The binder covers a surface of adenosine kinase from Gammaproteobacteria made up of a helix, the edge of a strand and a loop near the C-terminus. In the starting model, its first helix lies against the target's helix and loop, while its tail pairs with the strand.

Target sequence: MMKTRCGEKKPVAEVIARTHAAGVEEVVVKRGADACLVSVSGQPLREVPAVRLAKEKVVDTTAAGDSFSAGYLAVRLTGGDAESAARRGHLTASTVIQYRGAIIPREAMPQ

Starting binder, 76 residues: DQLDPEEYYQLIRAFRAIFRLAREQGKSIQEVLSNMSEEEMKKLEKIMEEHGVDVRTAIAFLLAAKEQGIPVVEVN

A model of the two together, with the target as the first chain:
């Protein structure tokens, strides 16, 4: 997994293209609270909406990125497509940030 | 091939433990997934058991991820 900071004002399309040119087949660009972009080499770029969450429900963002990646990989590695994986990533991240210490209660885990 | 909700819960926790281990060791996620030694696997198993993660599910998932080598890029 490779991280690139958008705060450096590089175009997202350029970042995606360079990442694919480096031999990476599947690129997911997480844009914080905005929709993520999913690019699989040889396929059109897809935009996957994020889960909307009121600011009052955000308790602890420490594990948001890791939780997104974990949810994404869990779906991809079990046969789900990239769009479904990104949706699960968004759900997992939005869930974890509602709990202090980034610990998700079992009953709160997204299905 | 899809996992039930309990299996998803266990996989999420397993991956988060892997990501934390990678940061603690100064390794990339790919290095952890691709080059895991038997001793590193046992260390992950212990961490996962301490956090209530099903070890069998976590090991199967780690091996599948290592075998497939799926790279993901995150940009903020």
């Amino acid at each position: 997994m490779m991280k690139t900071r958008c705060g450096e004002k590089k175009p997202v399309a350029e970042v995606i293209a360079r990442t694919h040119a480096a031999g990476v087949e599947e690129v997911v660009v997480k844009r914080g609270a905005d929709a993520c972009l999913v690019s699989v080499s040889g396929q059109p770029l897809r935009e996957v909406p994020a889960v909307r969450l009121a600011k009052e429900k955000v308790v602890d963002t420490t594990a948001a990125g890791d939780s997104f990646s974990a949810g994404y990989l869990a779906v991809r590695l079990t046969g789900g497509d990239a769009e479904s994986a990104a949706r699960r990533g968004h759900l997992t991240a939005s869930t974890v940030i509602q709990y202090r210490g980034a610990i998700i209660p079992r009953e709160a885990m997204p299905q | 091939d899809q996992l039930d909700p309990e299996e998803y819960y266990q996989l999420i926790r397993a991956f988060r433990a892997i990501f934390r281990l990678a940061r603690e060791q100064g390794k990339s996620i790919q290095e952890v997934l691709s080059n895991m030694s038997e001793e590193e696997m046992k260390k992950l198993e212990k961490i996962m058991e301490e956090h209530g993660v099903d070890v069998r599910t976590a090991i199967a998932f780690l091996l599948a991820a290592k075998e497939q080598g799926i790279p993901v890029v995150e940009v903020n």

All structures and effects here come from computational prediction, and none has been confirmed by experiment. Each trial mutates the best binder so far, called the template.

## Trial 1: positions 12 and 74

With isoleucine 12 to alanine and glutamate 74 to aspartate in place, the target is predicted to be engaged less well than by the template. Ile12 normally rests on the target's Ala70, Thr92 and Met109, and Glu74 lies against its Lys30. Shortening either could loosen the fit, but the variant has no reliable pose to inspect.

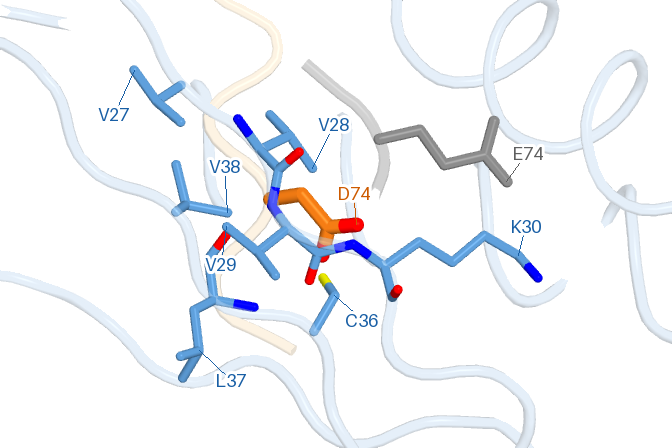
Glutamate 74 to aspartate, overlaid on the template's pose near the target's Val28 and Lys30, with the old side chain gray, the new one orange and target residues blue. Each close-up shows one of several predicted models, with close polar atoms joined by dashes; the text counts only contacts that most of the models share.

## Trial 2: positions 1 and 68

Predicted affinity stays about the same for aspartate 1 to glycine with glutamine 68 to arginine. Asp1 only grazes the target, so glycine gives up little. Gln68 leans on the target's Leu77, whereas arginine brings a positive charge near its Arg76, apparently at little cost. The template stands.

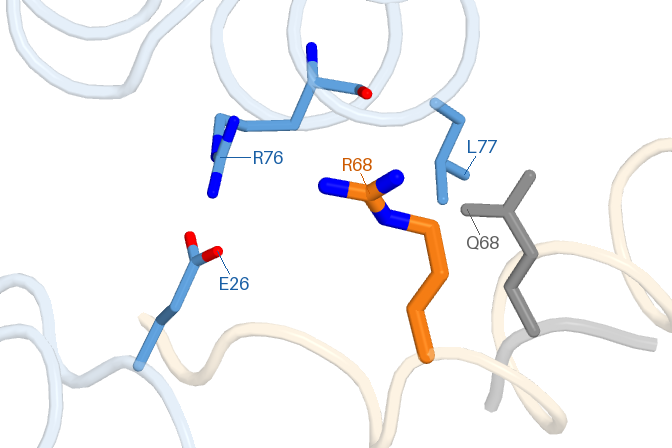
Glutamine 68 to arginine, with the target's Glu26, Arg76 and Leu77.

## Trial 3: positions 19 and 74

Phenylalanine 19 to tyrosine, together with glutamate 74 to aspartate, registers a drop in predicted affinity. Phe19 covers the target's Asp66, Ser69 and Ala70, where an added hydroxyl may be hard to accommodate. The new pose is uncertain, however, and Asp74, shared with trial 1, could account for both losses.

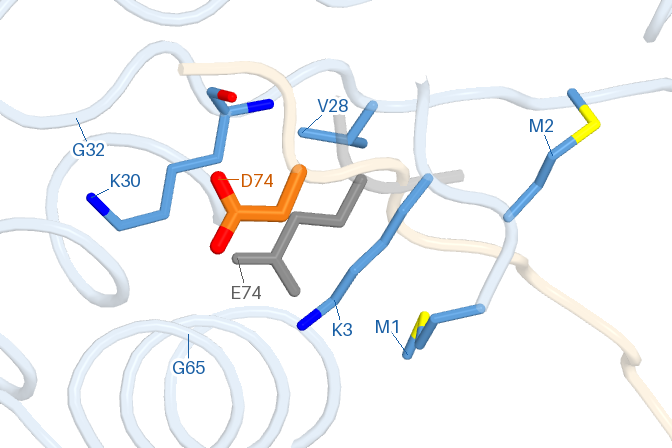
Glutamate 74 to aspartate, near the target's Val28, Lys30 and Gly65.

## Trial 4: positions 9 and 73

For tyrosine 9 to tryptophan with valine 73 to isoleucine, the prediction in a word is better. Tyr9 lies on the target's Arg106 and Met109; the broader indole reaches Thr92, Val96, Ile104, Met109 and Pro110. As the pose shifts, position 73 trades the target's Met2 and Val27 for packing on Val28, Phe68, Ser69, Tyr72 and Leu73. Either larger side chain may help by burying more nonpolar surface. Both enter the template.

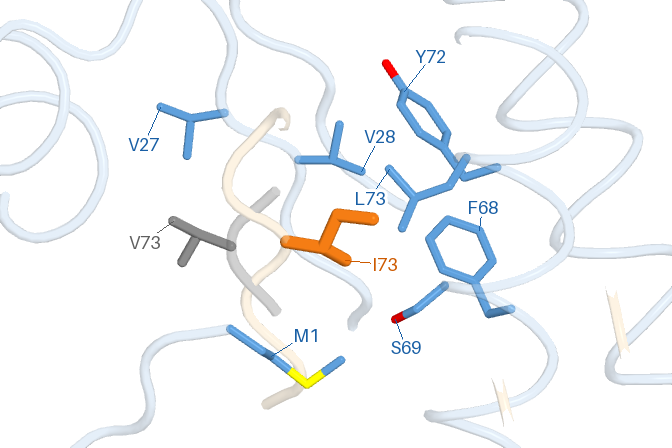
Valine 73 to isoleucine, among the target's Val28, Phe68, Tyr72 and Leu73.

## Trial 5: positions 13 and 16

Modelled binding for arginine 13 to lysine with arginine 16 to lysine is roughly at parity with the template. Position 13 gives up only a glancing touch on the target's Met109. Lys16 retains the charge and the hydrogen bond to the backbone of the target's Ala102, which may explain the tolerance. Neither mutation is kept.

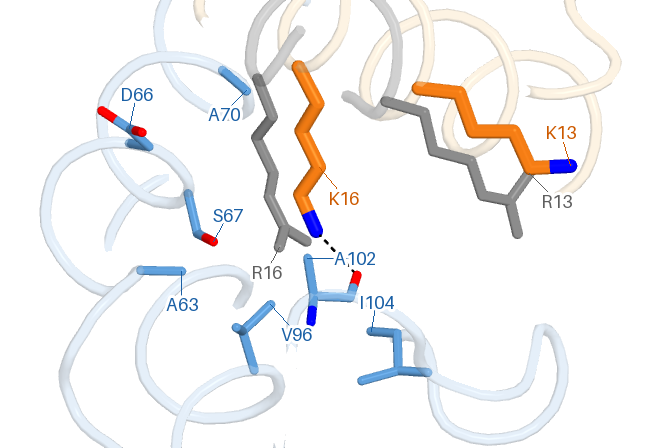
Arginines 13 and 16 to lysine, near the target's Ser67, Ala102 and Ile104.

## Trial 6: positions 23 and 28

With arginine 23 to lysine and serine 28 to glycine, predicted engagement is far poorer. Arg23 forms a salt bridge with the target's Asp66, which the shorter lysine may not reproduce. Ser28 has no lasting target contact, but glycine could loosen its loop. No dependable pose emerges to distinguish these explanations.

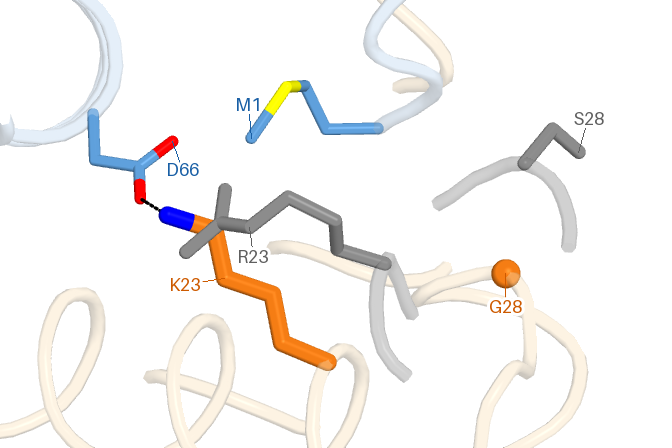
Arginine 23 to lysine and serine 28 to glycine, with the target's Met1 and Asp66.

## Trial 7: positions 9 and 72

Predicted affinity goes down for tryptophan 9 to tyrosine with valine 72 to proline, and the pose is unresolved. The reversion shrinks the ring that spans the target's Thr92 and Met109. Val72 makes backbone hydrogen bonds with the target's Glu26 and Val28; proline lacks an amide hydrogen and probably disrupts that pairing.

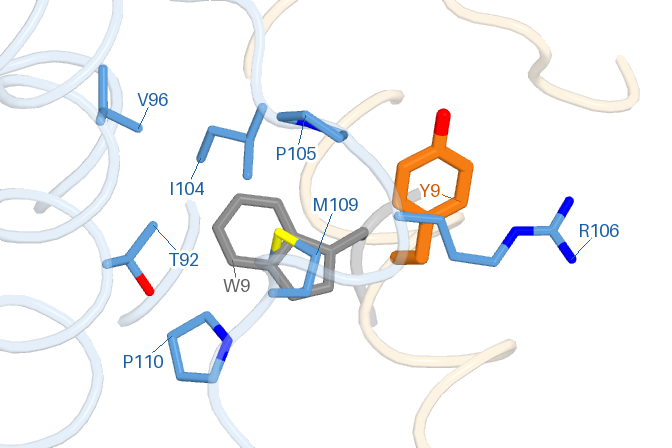
Tryptophan 9 to tyrosine, beside the target's Thr92, Val96 and Met109.

## Trial 8: positions 5 and 19

Proline 5 to methionine with phenylalanine 19 to glycine registers a steep fall in predicted affinity. Pro5 hardly meets the target, whereas Phe19 covers its Asp66, Ser69, Ala70 and Leu73. Glycine removes that ring and tends to destabilize helices, making it the likelier cause, though the variant cannot be placed reliably.

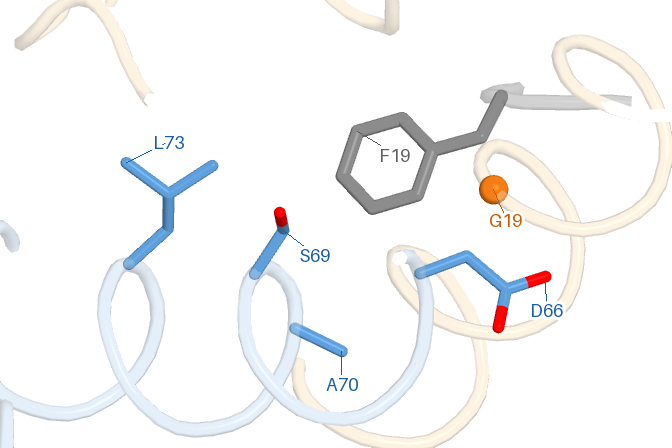
Phenylalanine 19 to glycine, facing the target's Asp66, Ser69, Ala70 and Leu73.

## Trial 9: positions 5 and 9

The one-word forecast for proline 5 to alanine with tryptophan 9 to leucine is worse. Pro5 has little contact to lose, but leucine may be too small for the patch Trp9 covers, from the target's Thr92 to Pro110. There is no trustworthy pose to confirm this.

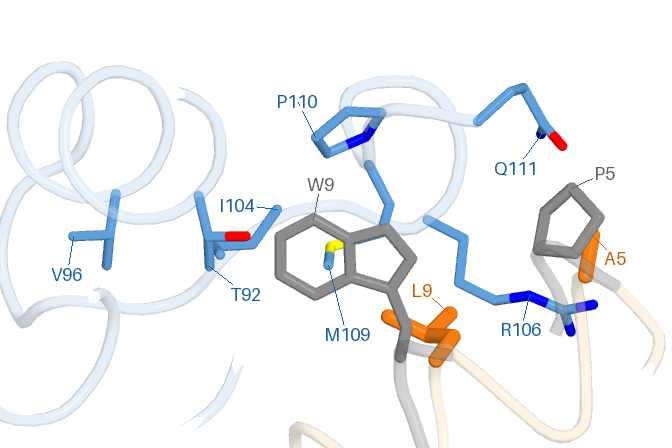
Proline 5 to alanine and tryptophan 9 to leucine, near the target's Val96, Met109 and Pro110.

## Trial 10: positions 9 and 65

For tryptophan 9 to isoleucine with alanine 65 to glycine, computed binding shows a large loss and no settled pose. Isoleucine offers the target's nonpolar patch less surface than the indole does. Glycine also removes the methyl group resting on the target's Leu77 and may weaken the binder's fourth helix.

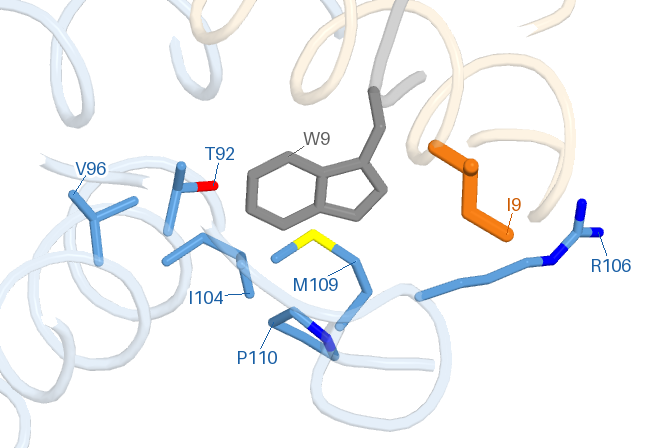
Tryptophan 9 to isoleucine, with the target's Val96, Ile104 and Met109.

## Trial 11: positions 1 and 71

With aspartate 1 to glutamine and proline 71 to leucine, the target is predicted to be engaged far better. Gln1 merely brushes the target's Thr78. Pro71 sits against its Glu26, Tyr72 and Leu73; in a shifted pose, Leu71 meets the target's first four residues and makes backbone hydrogen bonds with Glu26 and Val28. Unlike proline, leucine has an amide hydrogen for strand pairing, a plausible source of the gain. Both mutations join the template.

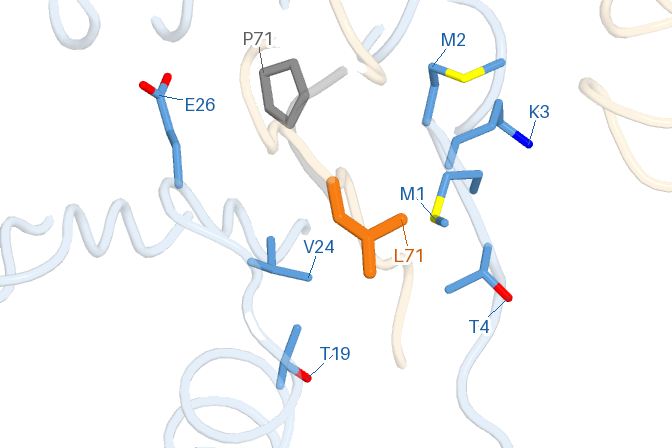
Proline 71 to leucine, near the target's Met1, Met2 and Glu26.

## Trial 12: positions 15 and 16

Predicted affinity goes up for phenylalanine 15 to methionine with arginine 16 to isoleucine. Met15 keeps the ring's contacts with the target's Ala70, Leu73 and Ala74. Ile16 exchanges hydrogen bonds to the target's Ser67 and Ala102 for packing on those residues and Ala70. This alanine-rich surface may suit aliphatic side chains, though the two effects cannot be separated. The pair is carried forward.

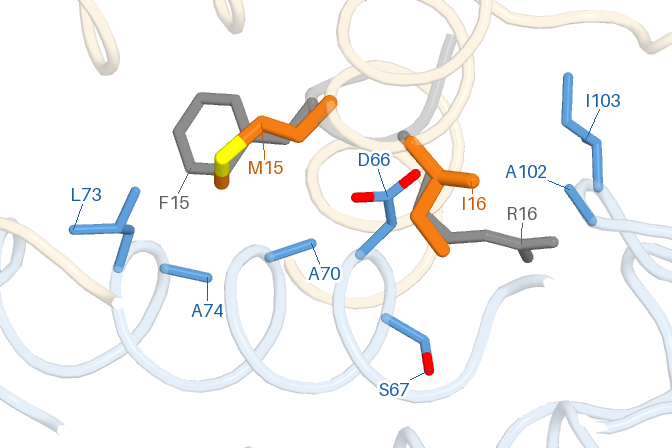
Phenylalanine 15 to methionine and arginine 16 to isoleucine, against the target's Ser67, Ala70, Leu73 and Ala102.

## Trial 13: positions 16 and 68

Isoleucine 16 to methionine with glutamine 68 to asparagine leaves predicted affinity essentially flat. Met16 keeps the target's Ser67 and takes up Asp66 in place of Ala70 and Ala102, seemingly an even trade. Position 68 remains marginal to the interface, and the template is unchanged.

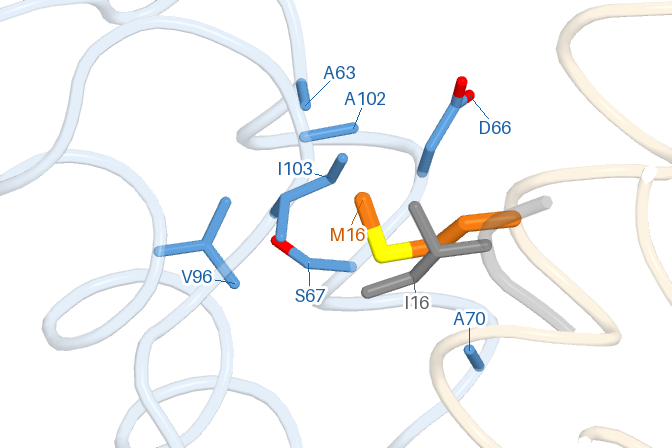
Isoleucine 16 to methionine, near the target's Asp66, Ser67 and Ala102.

## Trial 14: positions 9 and 65

Summed up briefly, tryptophan 9 to phenylalanine with alanine 65 to tyrosine is predicted to be far worse. Phe9 retains the target's Met109 and Pro110 but swaps Arg106 for Gln111. Position 65 moves from the target's Leu73 to Leu77, and the binder's Val72 loses the target's Val28. Tyrosine may crowd the interface, but these modest changes do not fully explain the drop.

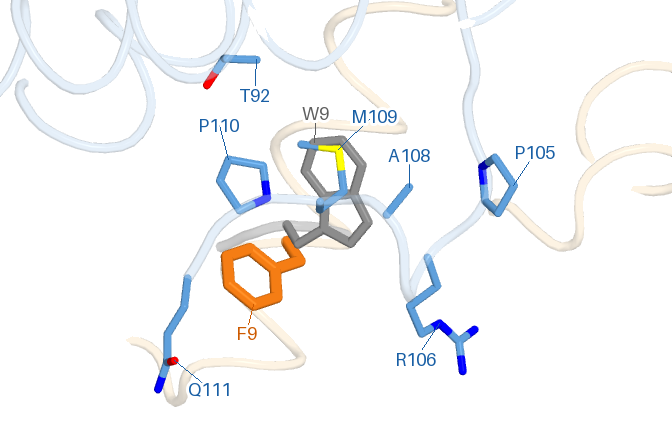
Tryptophan 9 to phenylalanine, beside the target's Arg106, Met109 and Pro110.

## Trial 15: positions 12 and 70

Modelled binding for isoleucine 12 to methionine with isoleucine 70 to arginine shows a heavy loss, without a credible pose. Ile12 now fits against the target's Ala70, Gly71 and Ala74, a surface that may need its branched shape. Ile70 rests on the target's Glu26 and Leu73, and arginine's charge could suit the former but not the latter.

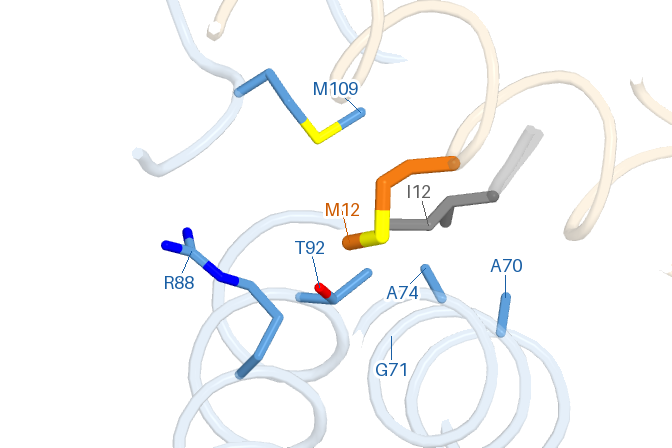
Isoleucine 12 to methionine, facing the target's Ala70, Gly71 and Ala74.

## Trial 16: positions 5 and 71

With proline 5 to aspartate and leucine 71 to tyrosine, predicted engagement is probably worse. Asp5 adds only faint contact. Tyr71 preserves the backbone bonds to the target's Glu26 and Val28 and adds packing on Met2, Thr19 and Val24, while the binder's Val72 loses its hold on Val28. The contacts offer no clear reason for a decline.

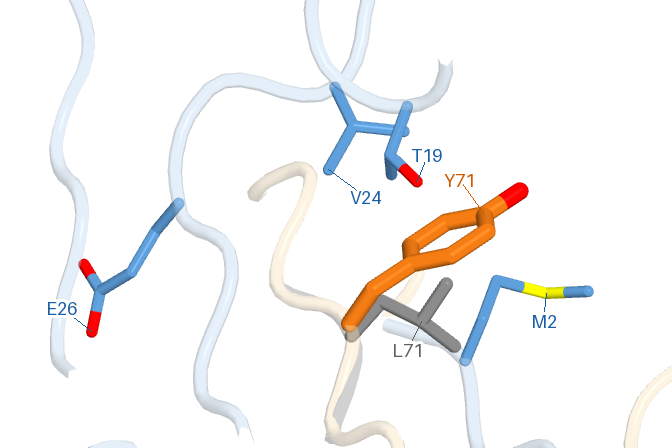
Leucine 71 to tyrosine, with the target's Met2, Thr19, Val24 and Glu26.

## The overall best design

The template from trial 12 is the overall best, with a confidently modelled interface and predicted binding far better than at the start. Its new residues are Gln1, Trp9, Met15, Ile16, Leu71 and Ile73.

Final binder: QQLDPEEYWQLIRAMIAIFRLAREQGKSIQEVLSNMSEEEMKKLEKIMEEHGVDVRTAIAFLLAAKEQGILVIEVN

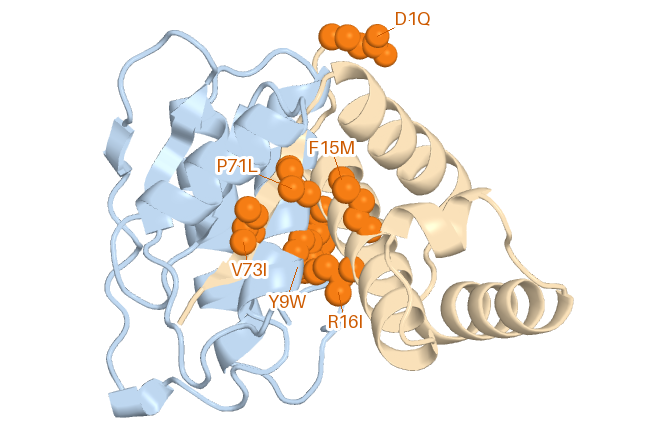
The final complex, with the target pale blue, the binder pale orange and side chains that differ from the start as orange spheres.

## What the target wants

The predictions favor a largely nonpolar helical face against the target's helix, with Ile12, Met15 and Phe19 around its Ala70. Binder position 16 accepts isoleucine or methionine and needs no charge. At the ends of this face, the favored residues are Trp9, on the target's Arg106, Met109 and Pro110, and Arg23, paired with its Asp66. They also favor a tail with nonpolar side chains at 70 to 73, whose backbone can hydrogen-bond along the target's Glu26 to Lys30. Binder positions 1 and 68 appear permissive.

Because mutations come in pairs, the cautions are inferences. The predictions weigh against proline at 71 or 72, smaller side chains at 9, replacing Ile12, Phe19 or Ala65, lysine at 23, arginine at 70 and aspartate at 74.